The surface covered by the binder was a helical face of an Hpt domain-containing protein from Oscillospiraceae, where a patch of leucine, phenylalanine and methionine side chains lay among arginines and other polar groups. All structures and binding effects described here were computed from models of the interface, and none was measured.

The target sequence was: MTTEELYRQIGGDYADTLRRLGSSERIQRFLSLFLREDSCRALADALREGRAEDAFRVAHSLKGMCLNLGLRALGAAADTMTEALRGGRIPPAADALYAEVKRAYDQVEAGTALLDTPN

The 69-residue starting minibinder was: SIEELYERRARGLLDPRIPPNEQWIRYVARVVAEEIREELGLPEEELGEIERLVAEKLFREVREAARRR

Predicted structure:
Amino acid sequence: MTTEELYRQIGGDYADTLRRLGSSERIQRFLSLFLREDSCRALADALREGRAEDAFRVAHSLKGMCLNLGLRALGAAADTMTEALRGGRIPPAADALYAEVKRAYDQVEAGTALLDTPN
Amino acid sequence: SIEELYERRARGLLDPRIPPNEQWIRYVARVVAEEIREELGLPEEELGEIERLVAEKLFREVREAARRR
């Protein structure tokens, strides 16, 4: 599977991301670093433990990385979580908001794992 | 030179239309440093220093851009 096919499947902005990052090989390198960071686990831990400021920082950083990577669905989920956490409390909808982040993150992770597979 | 390679390799990777993100800048520094090390044929031990120099240049550029606004 190609990087372009991955972005098409997840609804990402491939054309803009390719223009900014320069090549599909670079996009793949950045995706690998992003996924190794495992921000989704860090967010889940902060939410479960009631650490609202930490959850906000993780969600905000995740949003910013998605802007640079052209990851529209994950970026939108991260933005919604960021705004819900801005008040310094764990929102009542935290489980539903996290589920959206997790769903979009898992799509990126699964698709990125297929980039090394020809055809 | 490392300076010339930085200018070619980092060009365009920090888009002024996107708010600065510290973690993204560190990813850029890692990727650019790996490319510079490979192009110059330097040993793996040099990667950390190259990455540090690239990160310093990137963060400086972000600070300078913010100062002009």

The binder's second helix laid Q23, W24, Y27, V28 and V31 against the patch, which included target L21, F30, L33, F34 and M65. Binder E35 and E38 formed salt bridges with target R26 and R29, respectively, while the preceding loop reached from target R20 to N68. Each variant was built on and compared with the template, the best design at that point.

The binder was first changed by D15W+V31Y, and the predicted outcome was a large decline in binding. Loop residue D15 had rested against target R20, and V31 against target R29 and F30. The variant could not be placed with confidence, so any crowding by the aromatic rings remained conjecture.

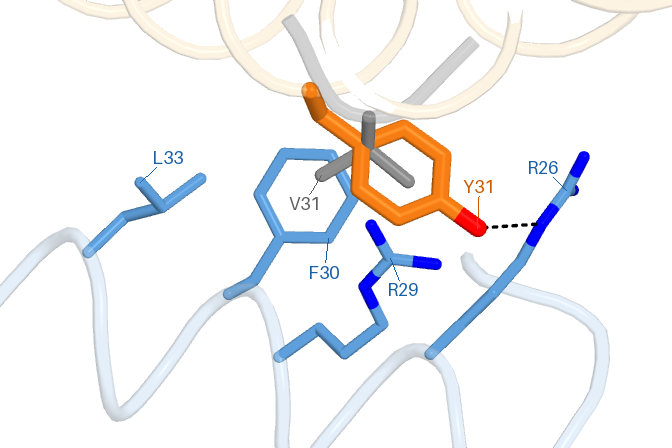
V31Y is shown with target R26, R29, F30 and L33, with the old side chain in gray, the new one in orange and the target residues in blue. Only one of the repeated predictions is pictured each time, with dashes for its possible hydrogen bonds; the description keeps to bonds found in a majority of the models.

The G12L+Q23A variant was expected to bind much more weakly than the template. Leucine in the loop reached target R20 and L21, where glycine had only grazed R20, but alanine gave up most of the glutamine's contact with target M65. The added packing apparently did not offset that loss or the reduced backbone freedom.

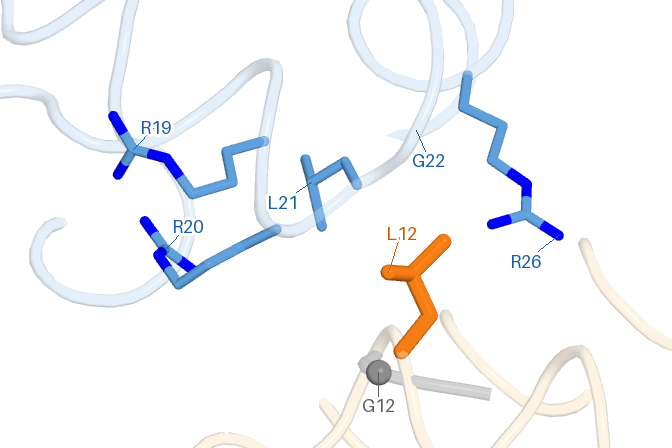
G12L is shown with target R19, R20, L21, G22 and R26.

The modelled interaction made by L13Y+Q23N lost much of its strength. Tyrosine extended the loop leucine's contacts with target L21 and R26 to R20 and F30, and asparagine added hydrogen bonds to target E37 and S61. However, binder R9 lost its backbone hydrogen bond to target R26 and binder I18 left target R20, suggesting that the gains came at the neighbors' expense.

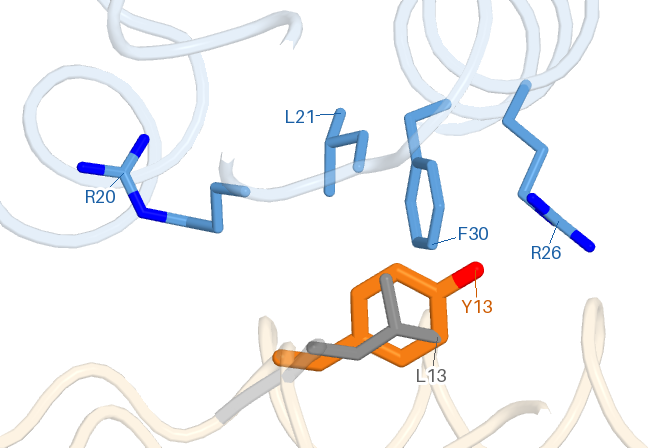
L13Y is shown with target R20, L21, R26 and F30.

For D15W+Q23R, the predicted outcome was a decline. Arginine kept the packing on target M65, formed a salt bridge with target E37 and hydrogen-bonded to target S39 and S61. Tryptophan found no stable partner, however, and binder N21 lost its hold on target S61 and G64. Rearrangement of the loop may have outweighed the new bonds.

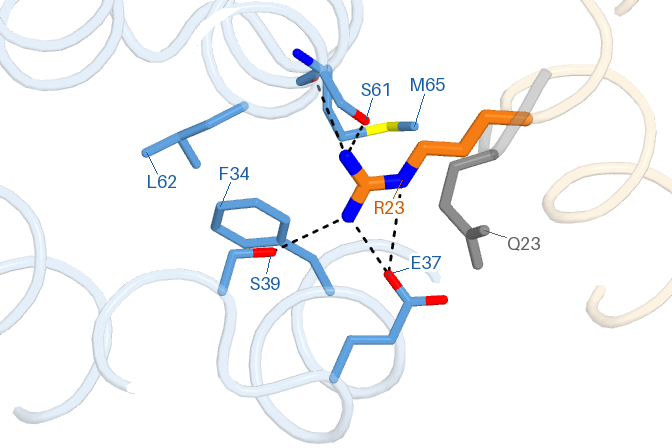
Q23R is shown with target F34, E37, S39, S61, L62 and M65.

The R9K+Y27P variant was predicted to bind far more weakly. Lysine in the first helix preserved the backbone hydrogen bond to target R26. Y27 had covered target F30, L33, F34 and M65 and hydrogen-bonded to E37, whereas proline retained only L33, and the binder shifted. Proline lacks a backbone amide hydrogen and probably disturbed the helix as well.

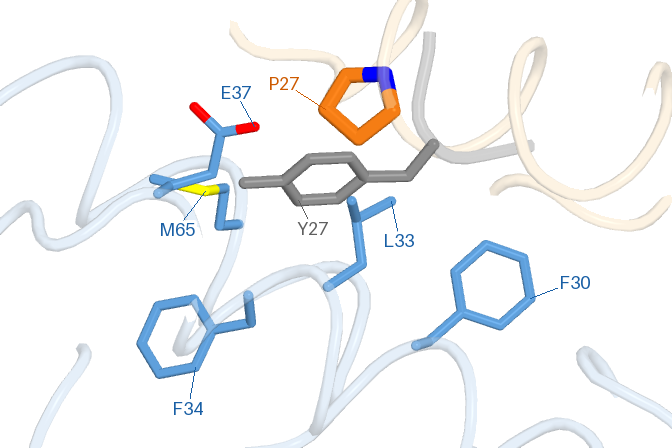
Y27P is shown with target F30, L33, F34, E37 and M65.

With P19F+E34W, the computed interaction weakened greatly. Both positions had been peripheral, and the loop phenylalanine merely traded a glancing contact with target L67 for one with H60. Tryptophan settled against target R29, but binder E38 lost its salt bridge to that arginine, possibly a poor exchange.

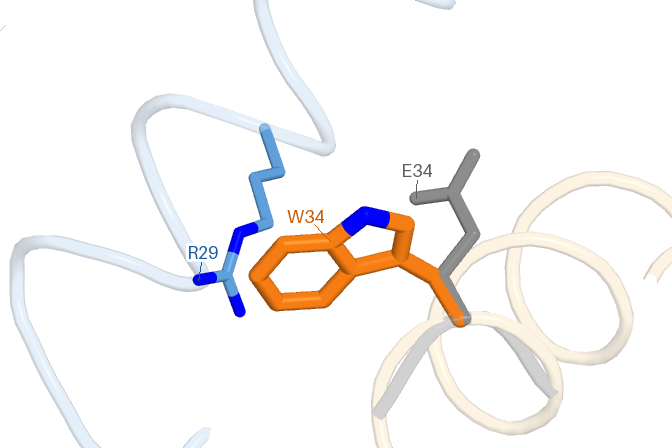
E34W is shown with target R29.

The next change, Q23R+V31N, brought a large predicted decline. Arginine again paired with target E37. Asparagine stayed on target F30 and hydrogen-bonded to target R26, but lacked the valine's packing on R29. A polar amide may have been ill suited to this edge of the hydrophobic patch.

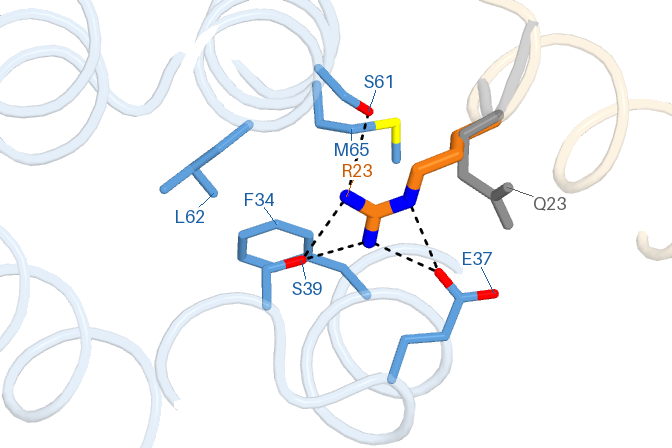
Q23R is shown with target F34, E37, S39, S61, L62 and M65.

Much weaker binding was also expected of P19F+W24M. Phenylalanine lay against target H60. Methionine kept the tryptophan's contacts with target F30, N68 and L69, but lost L21 and the hydrogen bond to N68. A flexible chain plausibly filled this site less well than a broad ring, although the lost loop proline may also have mattered.

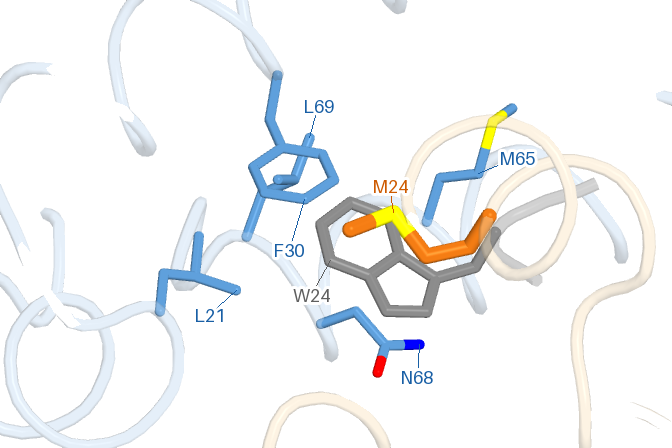
W24M is shown with target L21, F30, M65, N68 and L69.

The modelled interaction of N21S+V31R was far weaker than that of the template. N21 had hydrogen-bonded to the backbone of target S61 and rested on G64, and V31 had lain on target R29 and F30. No reliable binding arrangement emerged, leaving repulsion between the new arginine and target R26 and R29 as only one possibility.

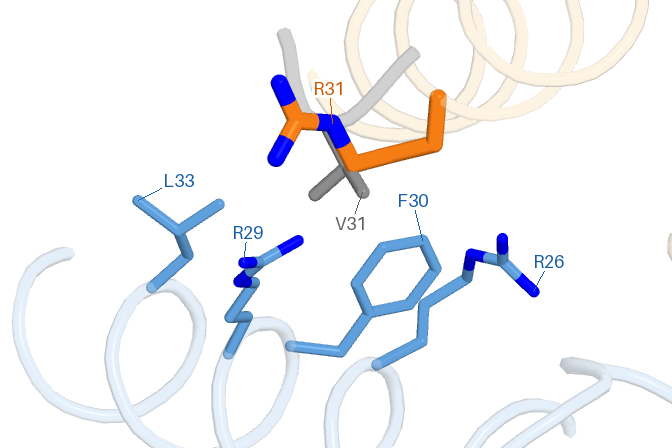
V31R is shown with target R26, R29, F30 and L33.

The binder was then changed by Y27I+E34D, and the predicted outcome was an improvement. Isoleucine kept target F30, L33 and F34 while giving up M65 and the hydrogen bond to E37, and binder W24 and Q23, respectively, picked up those partners. Aspartate made no lasting contact, and binder D15 gained a salt bridge with target R20. The compact isoleucine may have let its neighbors settle more closely, though neither mutation was tested alone. This variant became the template.

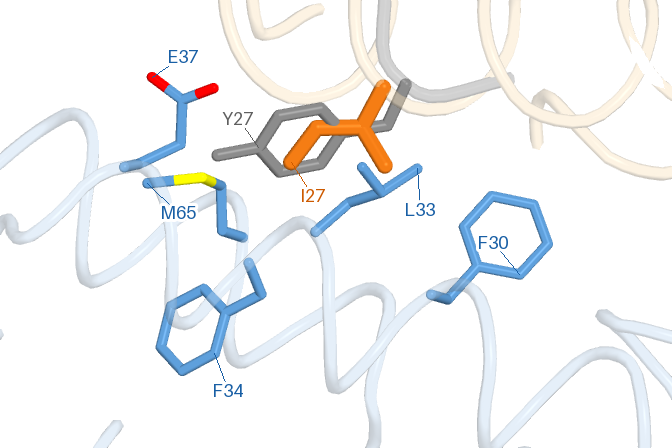
Y27I is shown with target F30, L33, F34, E37 and M65.

The I18H+R30F variant was expected to bind much more weakly than the new template. In the loop, histidine kept only target L67 of the isoleucine's contacts with R20, L67 and N68. Phenylalanine lay on target L33 as the arginine had, without its like-charge approach to target R36, but binder I27 lost target F34. Poorer packing was a likely cause.

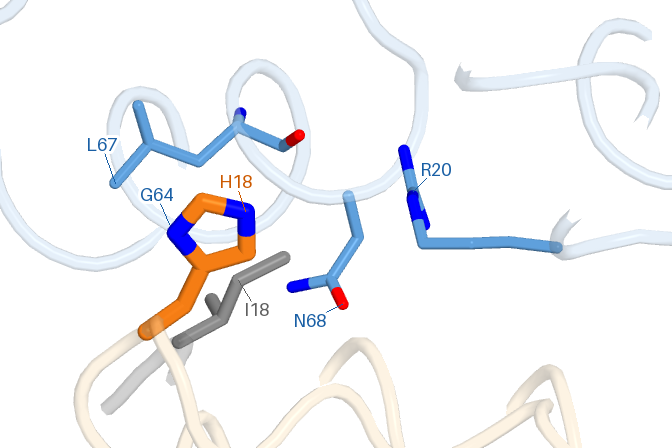
I18H is shown with target R20, G64, L67 and N68.

The computed interaction made by D15A+E35D lost considerable strength. Alanine removed the salt bridge to target R20, and binder Q23 lost its hydrogen bond to target E37. The shorter acid at position 35 still paired with target R26 and R29, so the visible losses lay elsewhere.

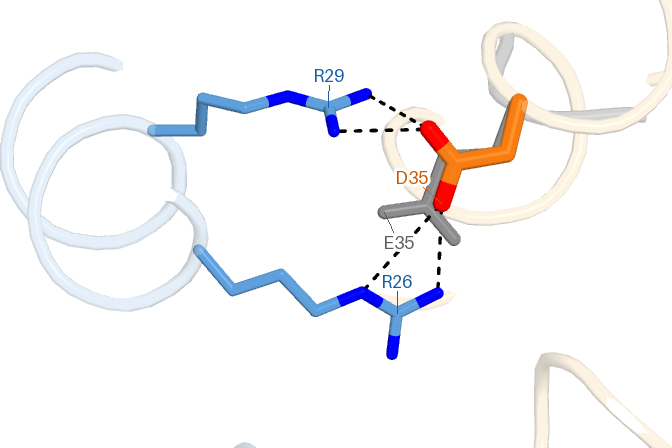
E35D is shown with target R26 and R29.

For Q23A+E35D, the predicted outcome was again a large decline. Alanine touched target M65 but could not hydrogen-bond to E37, and binder I18 left target R20. Aspartate kept its salt bridges, yet its presence in both this variant and the previous one left open a cost of shortening E35 that the contacts did not reveal.

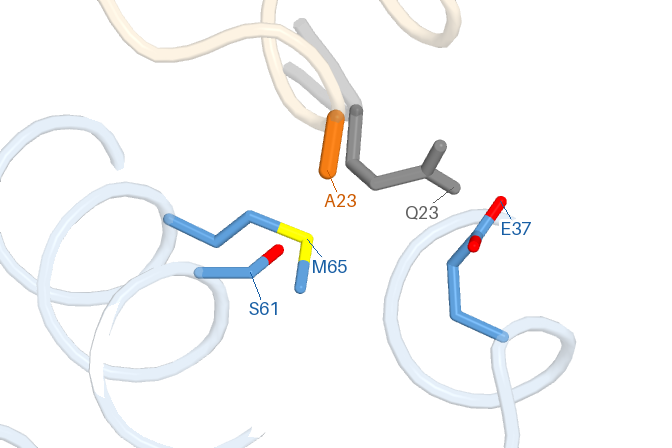
Q23A is shown with target E37, S61 and M65.

The R9K+W24Y variant was predicted to bind more strongly than the template. Lysine kept the backbone hydrogen bond to target R26 without the arginine's close approach of like charges. Tyrosine retained target L21, F30, M65 and N68, losing L69 and the hydrogen bond to N68, while binder I27 reached target M65 and Q23 bonded to target S39. Reduced repulsion or a closer fit of the helix could have explained the gain. Both mutations were carried forward.

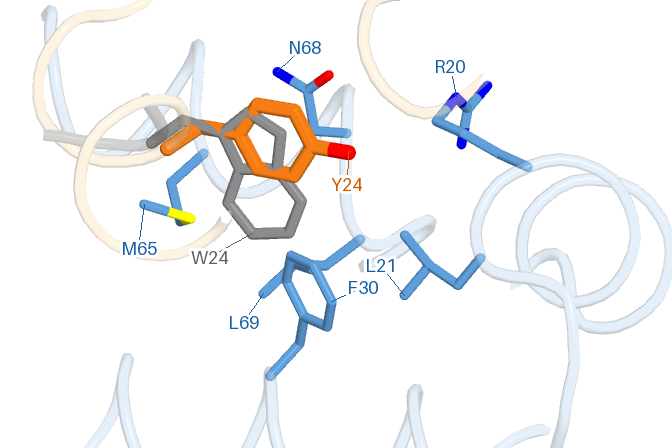
W24Y is shown with target R20, L21, F30, M65, N68 and L69.

With D34E+E35R, the modelled interaction weakened sharply. Glutamate at position 34 gained a salt bridge to target R29, but arginine at 35 replaced the salt bridge to target R26 with a like-charge encounter. Binder K9 also lost its bond to R26, and Y24 left target L21, consistent with repulsion unsettling this side of the interface.

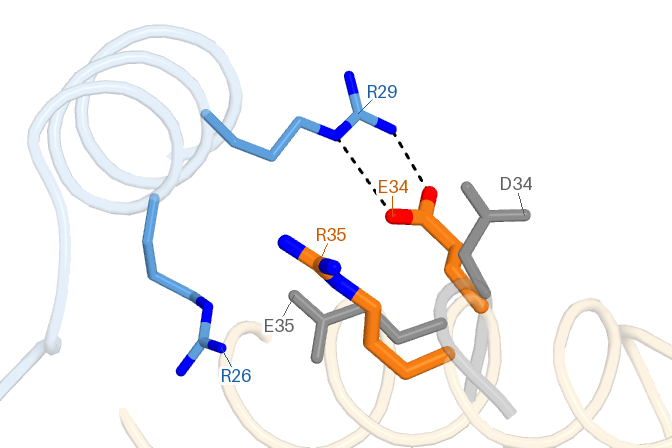
E35R and D34E are shown with target R26 and R29.

A further change, I18H+N21M, produced a large predicted decline. Histidine again kept target L67 and lost N68. Methionine spread over target H60, S61 and G64, but its side chain could not replace the asparagine's hydrogen bond to the S61 backbone. The extra nonpolar contact seemed insufficient to secure the loop.

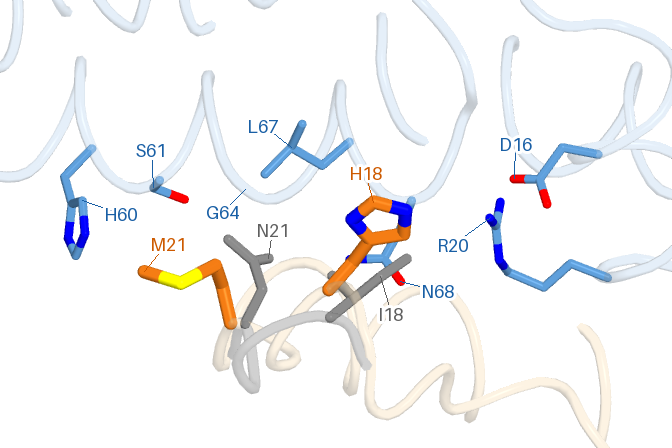
N21M and I18H are shown with target D16, R20, H60, S61, G64, L67 and N68.

The G12L+V28A variant was expected to bind about as well as the template, which was retained. Leucine only brushed target R19 and R20, and alanine still met target F30, as valine had. This tolerance suggested that Q23A had driven the earlier decline of G12L+Q23A, although the templates differed.

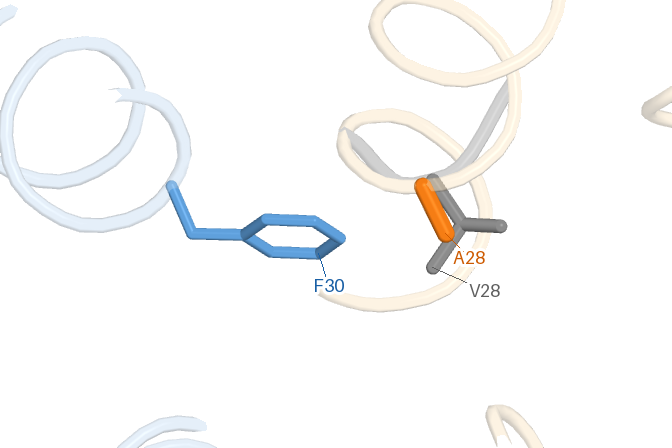
V28A is shown with target F30.

The computed interaction made by N21Y+Y24F lost much of its strength. The variant replaced the asparagine bonded to target S61 and removed the hydroxyl from the ring lying on target L21, F30, M65 and N68. Its placement was too uncertain to assign the loss to either mutation.

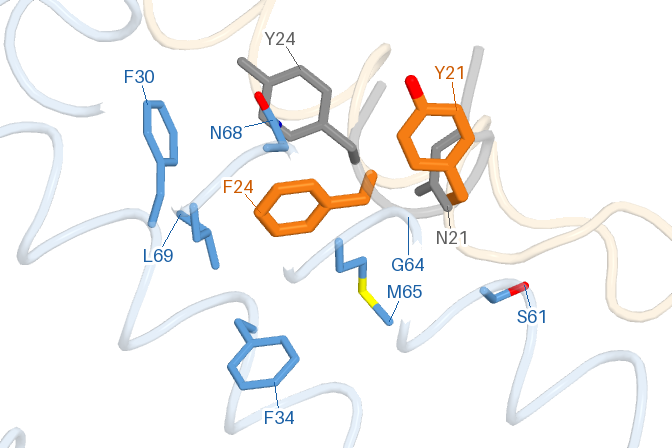
Y24F and N21Y are shown with target F30, F34, S61, G64, M65, N68 and L69.

The best design overall therefore carried R9K+W24Y+Y27I+E34D. It had a confidently modelled interface and was predicted to bind far better than the starting design.

Its sequence was: SIEELYERKARGLLDPRIPPNEQYIRIVARVVADEIREELGLPEEELGEIERLVAEKLFREVREAARRR

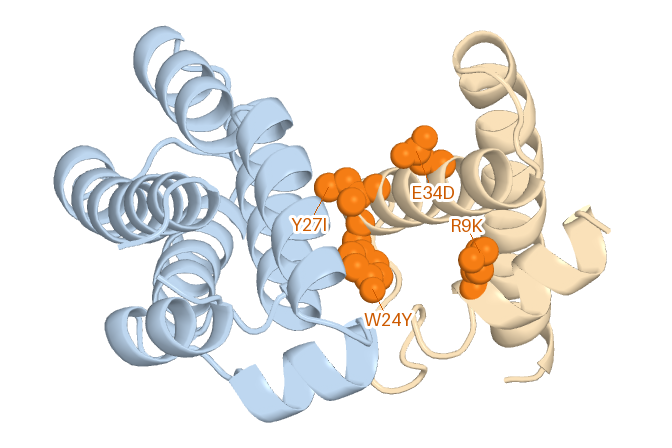
The final complex is shown with the target in pale blue, the binder in pale orange and the side chains that differ from the start as orange spheres.

Because mutations came in pairs, the preferences at single positions remained inferences. The predictions favored a helix with compact hydrophobic residues at binder positions 27 and 31 and an aromatic ring at 24, together covering target L21, F30, L33, F34 and M65. The best combination used I27, V31 and Y24, with Q23 hydrogen-bonding to target E37, S39 and S61. In the loop, they favored aliphatic residues at 13 and 18 and asparagine at 21, which bonded to the target backbone. Target R19, R20 and R26 were best met by binder D15 and E35, with K9 alongside, while positions 12 and 28 appeared more tolerant.

The predictions argued against proline at binder position 27, bulky or polar replacements at 31, positive charge at 35, and removal of the polar groups at 15, 21 and 23. Extra bulk at the rim, even where it added contacts, brought no predicted gain in binding.